Mutating a nanobody against bacterioferritin

The starting design is a nanobody modelled against the helices of bacterioferritin, a bacterial iron-storage protein. Both the structures and the effects on binding described here come from computation, not measurement. Residues are numbered sequentially along each chain, with no antibody numbering scheme.

Target sequence: MRGHQEVVEALNAILSAELAAINQYYVHYKMCENWGYSKLAGKKREESLEEMRDADHLIERILFLGGVPNMQRMNPVCVGEDPIEQHRLDLEMELEATKRLNEAIRLSHENGDNGTRHLLEEMLESEESSVDWLEAQLGIVEKIGEAAYLAEQM

Starting nanobody: QVQLQESGGGLVQAGGSLRLSCAASGSSVSKYMMDWDRQAPGKQRELVATIMPSGFIFYADSVKGRFTISRDNAKNTVYLQMNSLKPEDTAVYYCNAQETGRGGERESYWGQGTQVTVSS

This is the structural model for those sequences.
Amino acid sequence: MRGHQEVVEALNAILSAELAAINQYYVHYKMCENWGYSKLAGKKREESLEEMRDADHLIERILFLGGVPNMQRMNPVCVGEDPIEQHRLDLEMELEATKRLNEAIRLSHENGDNGTRHLLEEMLESEESSVDWLEAQLGIVEKIGEAAYLAEQM
Amino acid sequence: QVQLQESGGGLVQAGGSLRLSCAASGSSVSKYMMDWDRQAPGKQRELVATIMPSGFIFYADSVKGRFTISRDNAKNTVYLQMNSLKPEDTAVYYCNAQETGRGGERESYWGQGTQVTVSS
């Protein structure tokens, strides 16, 4: 099926962000594991795997629309030097993802591409769940302090 | 449901190569997120490589440039080509198939594992 050029371009822009997210969460997972924060490591690992699944669905959708997936462009990966900075950087990445997804959802609707709209809405729900979790973590850190928070993450 | 059987493990000297195979039955490997994981003694299981239905591939940093995951749909088999092996690669290697659908509970299927031992 041939899709609209601007929808395909939007999907490739999202793919570029997803590729960065896979790597950012993966590195944060390995860093938390190395520091002994097993609970954080497990969560970051699961986030990286979810981004891999999202990238896979985007590639399949781009191909279905007659586009070419761009696997050579990746948004910047931002690595935090401690778990709190990691949460802040991951939250910034997720918030930008929600903005990008909402714009692509609007564009898909305007072009009558409800199949893409549906995919992107499901991805948006997943990204919003990640935002909610990260905001909750940073809120806990603010209330009990970093040392107490990290002691619970072992 | 898919059933997985790993093979190709063994004892090899550092710098050597091995190819692991994961033969599947009951369903096509092309429909799953197919992983190779490994578990060294006293360590937690870690992801080594993934191949997705679309052909998207991910490698753990520790194996990039040395390991290659591939899929042969005609043989319903996933491979892990392991080159430039190091003693640190010593582990039981597991094949995993996981559904890629939307959230909720995703079924995951594991093989029994194959031992890889790299001697110095």
């Amino acid at each position: 099926m041939r899709g609209h050029q601007e929808v395909v371009e939007a999907l490739n822009a999202i793919l570029s962000a997803e590729l960065a997210a896979i790597n950012q969460y993966y590195v944060h997972y390995k860093m938390c594991e190395n520091w002994g924060y097993s609970k954080l490591a497990g969560k970051k690992r699961e986030e990286s795997l979810e981004e891999m699944r999202d990238a896979d669905h985007l590639i399949e959708r781009i191909l279905f629309l007659g586009g070419v997936p761009n696997m050579q462009r990746m948004n910047p990966v931002c690595v935090g030097e401690d778990p709190i900075e990691q949460h802040r950087l991951d939250l910034e990445m997720e918030l930008e993802a929600t903005k990008r997804l909402n714009e692509a959802i609007r564009l898909s609707h305007e072009n009558g591409d409800n199949g893409t709209r549906h995919l992107l809405e499901e991805m948006l729900e997943s990204e919003e769940s990640s935002v909610d979790w990260l905001e909750a973590q940073l809120g806990i850190v603010e209330k009990i302090g970093e040392a107490a928070y990290l002691a619970e993450q072992m | 449901q898919v059933q997985l059987q790993e093979s190709g493990g063994g004892l090899v000297q550092a710098g050597g190569s091995l190819r692991l195979s994961c033969a599947a039955s009951g369903s096509s490997v092309s429909k799953y997120m197919m992983d190779w994981d490994r578990q060294a003694p006293g360590k937690q299981r870690e992801l080594v490589a993934t191949i997705m239905p679309s052909g998207f591939i991910f490698y753990a940093d520790s194996v990039k440039g040395r390991f290659t995951i591939s899929r042969d749909n005609a043989k319903n088999t996933v491979y892990l080509q392991m080159n430039s092996l190091k003693p640190e690669d010593t582990a039981v290697y597991y094949c995993n198939a996981q559904e890629t659908g939307r959230g909720g509970e995703r079924e995951s299927y594991w093989g029994q594992g194959t031992q890889v031992t790299v001697s110095s």

In the binder's CDR2 loop, Phe56 and Phe58 cover a largely hydrophobic target patch, and Ser54 hydrogen-bonds to target Asp56. From CDR3, Gln98 and Thr100 hydrogen-bond to target Arg53 and His57, while Arg102 and Arg106 form salt bridges with target Glu122 and Glu50. Framework residues Asp37 and Glu46 pair with target Arg45 and Lys30. Each candidate is made from the best design so far, called the parent, and compared with it.

1. What does M33E+P53I+F56L do? It is predicted to be strongly deleterious. In the parent, binder Met33 (CDR1) and Pro53 (CDR2) only graze the target, whereas Phe56 lies against target Leu19, Ile22, Met52, Ile59 and Met71. Leucine may cover that patch less fully, but the candidate cannot be placed reliably, and no single mutation can be blamed.

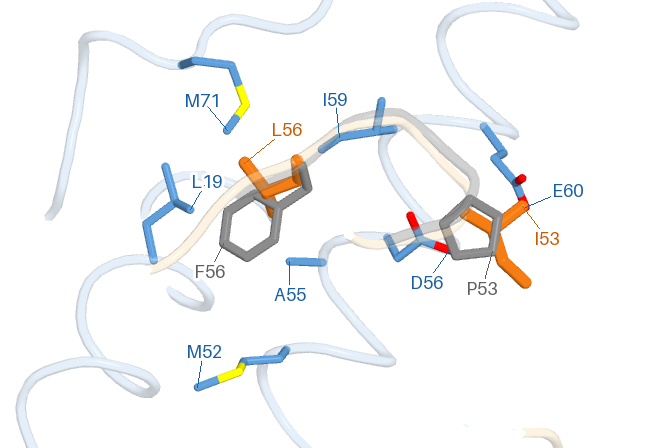
F56L and P53I, overlaid on the parent's pose near target Leu19, Asp56 and Ile59, with old side chains gray, new ones orange and target residues blue. These views use one predicted model apiece and draw its polar contacts as dashes; the text follows the consensus of the predictions, so the two can differ.

2. How does F56L+E99D+R106Q fare? It is expected to hurt badly, leaving no dependable pose. Besides removing the binder's Phe56 ring, it shortens Glu99, which skims target Arg53, and takes away the charge that Arg106 offers target Glu50. Any of these could contribute.

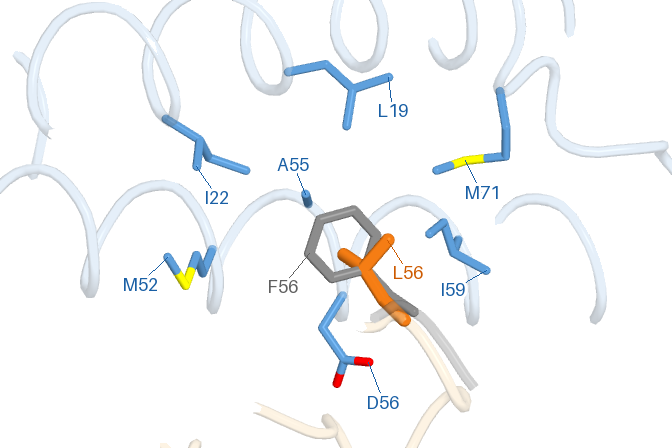
F56L beside target Leu19, Ile22, Met52, Ile59 and Met71.

3. What about Q98D+R106Y, both in CDR3? This candidate is predicted to bind far worse. Binder Gln98 hydrogen-bonds to target Arg53, and although aspartate would complement that charge, it has a shorter reach. Tyrosine at 106 cannot keep the salt bridge to target Glu50. With the pose uncertain, neither explanation can be checked.

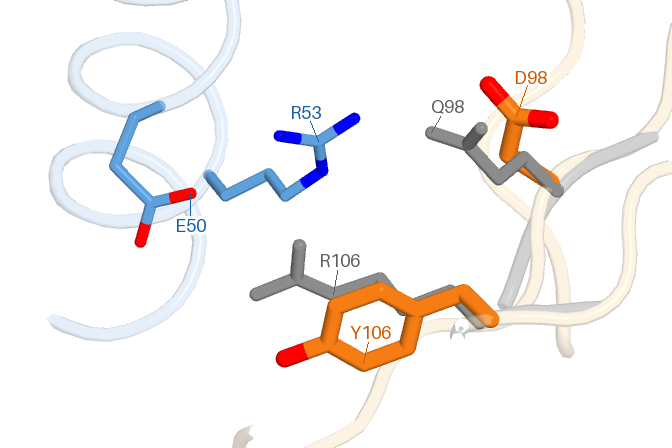
R106Y and Q98D, overlaid on the parent's pose, with target Glu50 and Arg53.

4. What follows from F58Y+T100Y+R106N? Binding is predicted to diminish sharply, and no convincing complex emerges. Binder Phe58 gains a hydroxyl where it meets target Ile22, Tyr26 and Met52. Thr100, whose backbone bonds to target His57, becomes much bulkier, and Arg106 loses its length and charge. Their effects cannot be separated.

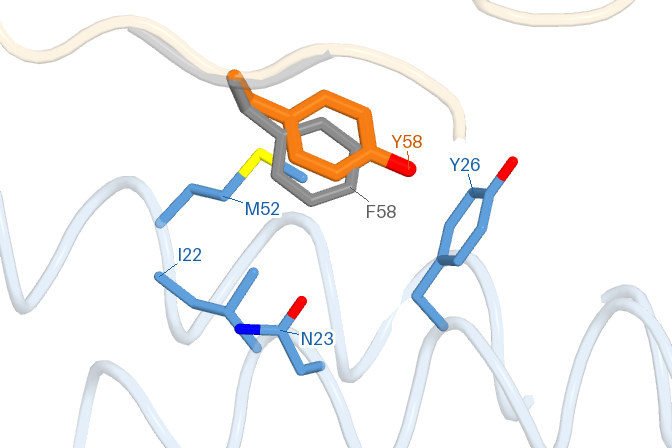
F58Y, overlaid on the parent's pose, with target Ile22, Asn23, Tyr26 and Met52.

5. What does R106F do alone? It is predicted to be highly deleterious. Binder Arg106 pairs with target Glu50 while resting against the like-charged Arg53. Phenylalanine removes that repulsion but offers Glu50 no polar partner, which may be why the model finds no settled pose.

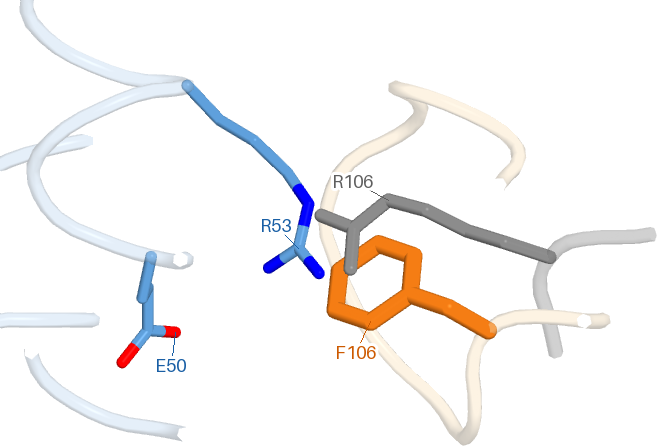
R106F beside target Glu50 and Arg53.

6. How does M52A, in CDR2, compare? It is expected to help, and becomes the parent. The binder's Met52 lies against target Arg53 and Asp56. Alanine keeps only the Asp56 contact, while binder Met33 now packs against Arg53. The smaller side chain may let its neighbors sit more comfortably.

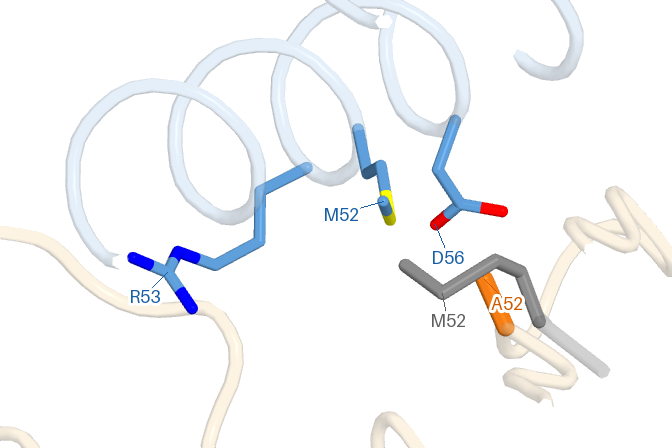
The binder's M52A with target Met52, Arg53 and Asp56.

7. What happens with G55Y? The candidate is predicted to bind worse. Binder Gly55, in CDR2, brushes target Asp56, but tyrosine finds no consistent partner, although binder Met33 gains a contact with target Met52. The contacts hardly explain the decline; perhaps the loop needs glycine's backbone freedom.

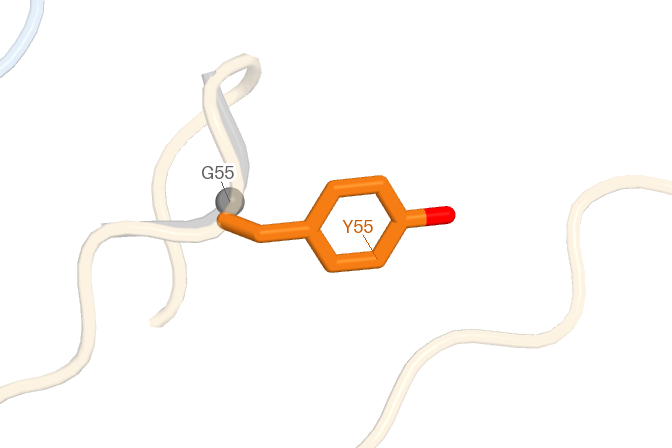
G55Y, with no target residue near enough to draw.

8. And P53M? It is expected to hurt greatly, and the pose becomes unreliable. Binder Pro53 touches target Asp56 and Glu60 only lightly, so lost contact seems an insufficient explanation. Proline's rigid ring may instead shape CDR2 for the residues around it.

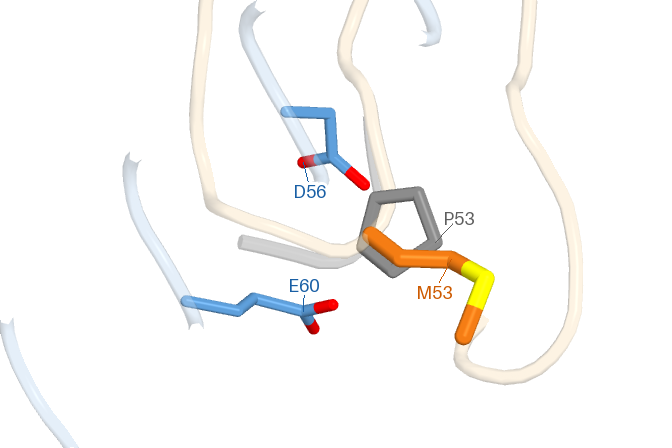
P53M, overlaid on the parent's pose, with target Asp56 and Glu60.

9. What is the effect of D35E, in CDR1? It is predicted to boost binding and is carried forward. Binder Asp35 just grazes target Leu49, whereas glutamate, one carbon longer, reaches a salt bridge with target Arg45. The backbone of binder Asp61 also gains a hydrogen bond to target Tyr26. The extra reach plausibly engages this helix better.

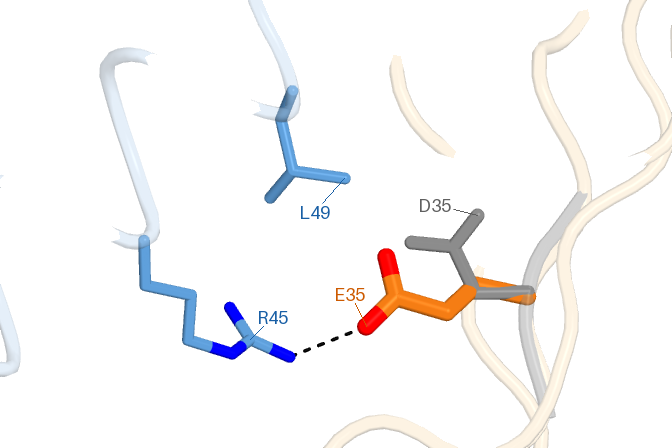
D35E beside target Arg45 and Leu49.

10. How does M33L+E99D+R106H perform? The combination is predicted to be beneficial and becomes the parent. Binder His106 replaces the salt bridge with hydrogen bonds to target Glu50 and Arg53, and still rests against Arg53 without arginine's repulsion. Leu33 meets target Leu49 and Arg53 more lightly than methionine did, and Asp99, like glutamate before it, only skims Arg53. Histidine is an appealing explanation, but it is not tested alone.

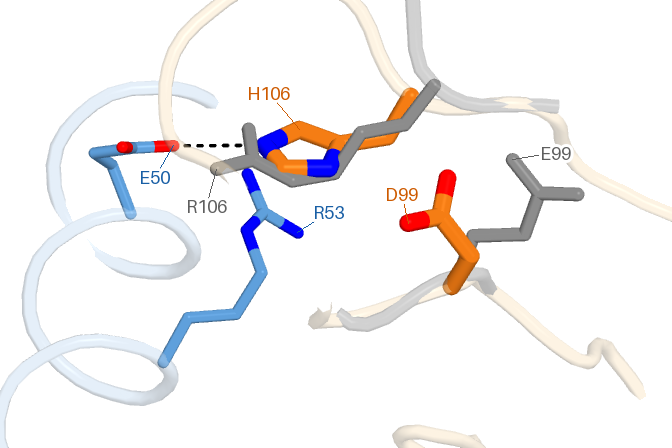
R106H and E99D with target Glu50 and Arg53.

11. What comes of L33P? It is predicted to diminish binding severely, with no trustworthy pose. Binder Leu33 makes only slight contact with target Leu49 and Arg53, so the cost may lie within the nanobody, where proline restricts the backbone and removes a hydrogen-bond donor.

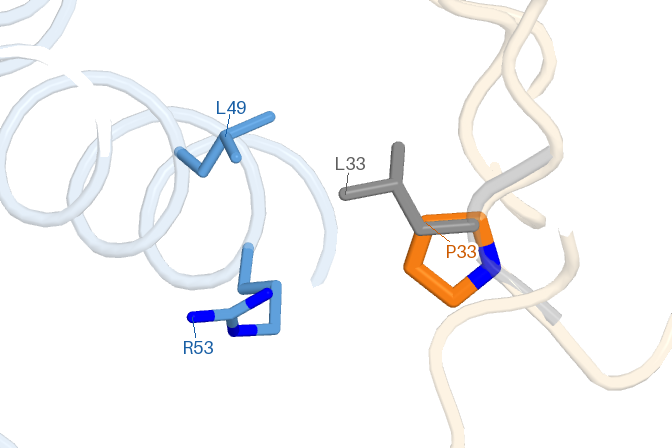
L33P, overlaid on the parent's pose, with target Leu49 and Arg53.

12. What does L33Q+F56I do? It is predicted to bind much worse and cannot be positioned with confidence. Binder position 33 turns polar near target Leu49, and a smaller, branched side chain replaces Phe56 on the hydrophobic patch. Every candidate lacking this ring has fared poorly, though each carries other mutations too.

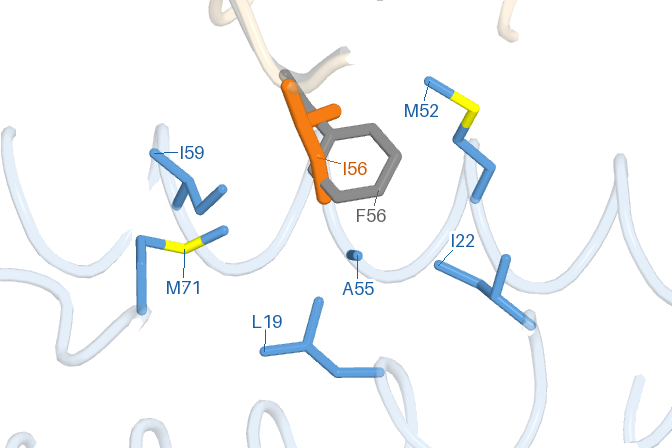
F56I beside target Leu19, Ile22, Met52, Ile59 and Met71.

13. How does D99G fare? It is expected to hurt considerably, and the pose is no longer dependable. The faint contact between binder Asp99 and target Arg53 does not account for that. Glycine may loosen CDR3, or an acidic residue may be useful near the arginine.

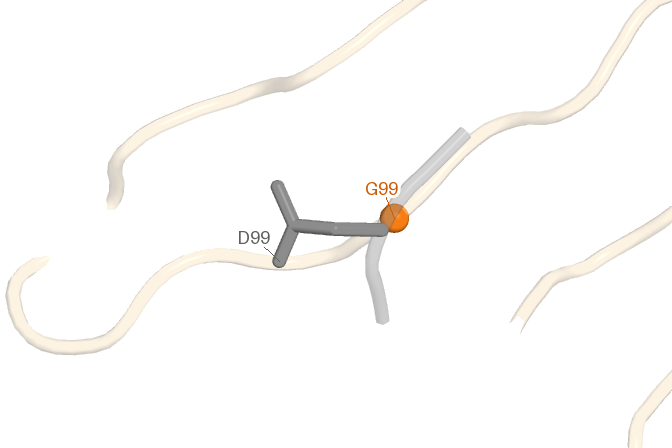
D99G, with no target residue within drawing distance.

14. What about P53V? It is predicted to be strongly deleterious, again without a reliable pose. Binder Pro53 now rests against target Asp56. Valine is close to proline in size, so this result, alongside the methionine one, suggests that the backbone constraint is what matters.

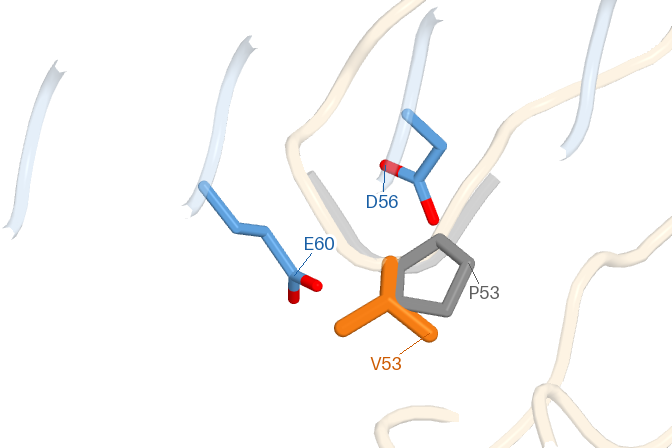
P53V beside target Asp56 and Glu60.

15. What is the effect of F58L? The candidate is predicted to bind far worse, and its placement is uncertain. Binder Phe58 spans target Ile22, Tyr26 and Met52. Leucine is also hydrophobic, but probably lacks the broad, flat face to cover all three.

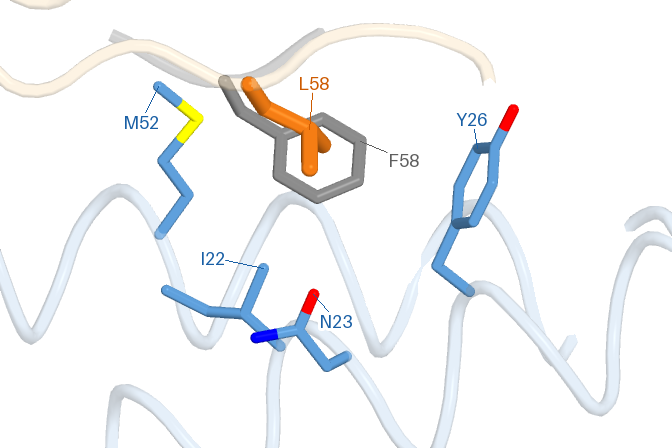
F58L with target Ile22, Asn23, Tyr26 and Met52.

16. How does E35M+T50V compare? It is expected to help and becomes the parent. Binder Met35 gives up the salt bridge to target Arg45 and packs against Leu49, while Val50, in CDR2, keeps threonine's contact with target Met52 without the hydroxyl. Binder Leu33 settles against target Arg53, and the backbones of binder Asp99 and Gly103 gain hydrogen bonds to target Arg53 and Glu50, respectively. Better hydrophobic matching may be responsible, though neither mutation is isolated.

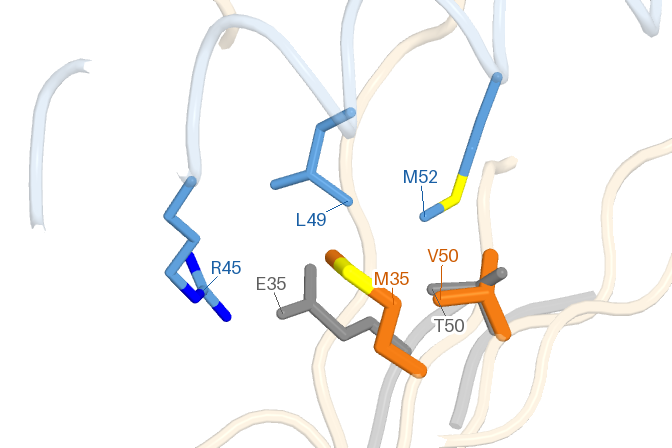
T50V and E35M with target Arg45, Leu49 and Met52.

17. What does F58L do in this new parent? It is predicted to diminish binding greatly. This time there is a pose to inspect: binder Leu58 keeps target Met52 but loses Ile22 and Tyr26, and binder Gly103 loses its bond to target Glu50. This supports the idea that leucine covers too little of the patch.

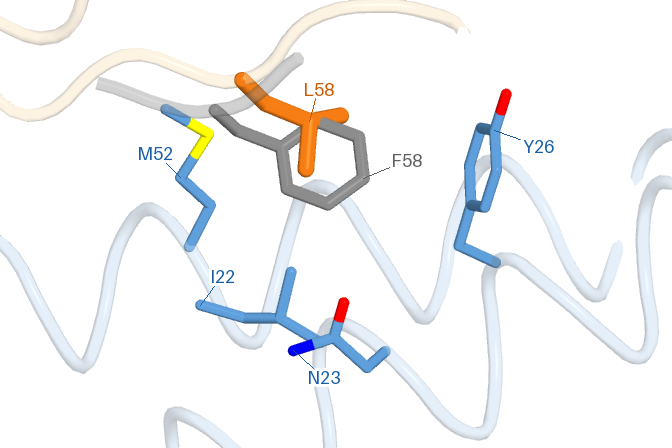
F58L beside target Ile22, Asn23, Tyr26 and Met52.

The best design overall is candidate 16, carrying M33L+D35M+T50V+M52A+E99D+R106H relative to the start. It is predicted to bind far better than the starting nanobody, with a confidently modelled interface.

Final nanobody: QVQLQESGGGLVQAGGSLRLSCAASGSSVSKYLMMWDRQAPGKQRELVAVIAPSGFIFYADSVKGRFTISRDNAKNTVYLQMNSLKPEDTAVYYCNAQDTGRGGEHESYWGQGTQVTVSS

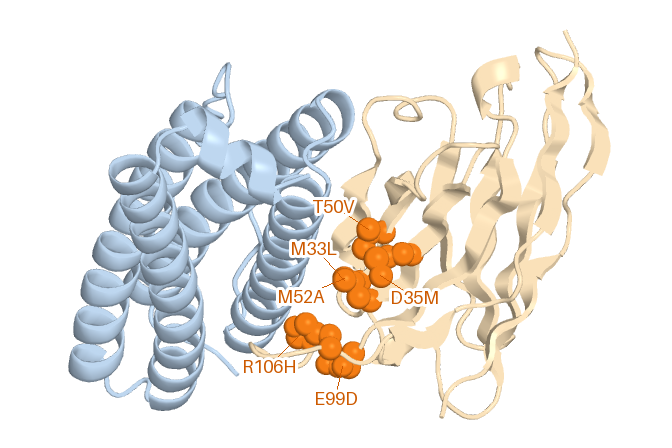
The final complex, with the target pale blue, the binder pale orange and side chains that differ from the start as orange spheres.

What does this target want from a binder? The predictions favor phenylalanines at binder positions 56 and 58, covering target Leu19, Ile22, Tyr26, Met52, Ile59 and Met71, with the evidence clearest for 58. Nearby, they favor a small residue at 52, proline at 53 and glycine at 55. Hydrophobic side chains at binder positions 33, 35 and 50 appear to suit target Arg53's stalk, Leu49 and Met52, although glutamate at 35 also improves on aspartate.

On the polar side, the favored design places His106 by target Glu50 and Arg53 and keeps an acidic residue at 99. It retains hydrogen bonds from binder Ser54, Gln98 and Thr100, and salt bridges from Asp37, Glu46 and Arg102, none tested by a lone mutation. The predictions argue against shrinking the two phenylalanines, replacing Pro53, or introducing proline at 33, tyrosine at 55, glycine at 99 or phenylalanine at 106, even where the existing side chain scarcely meets the target.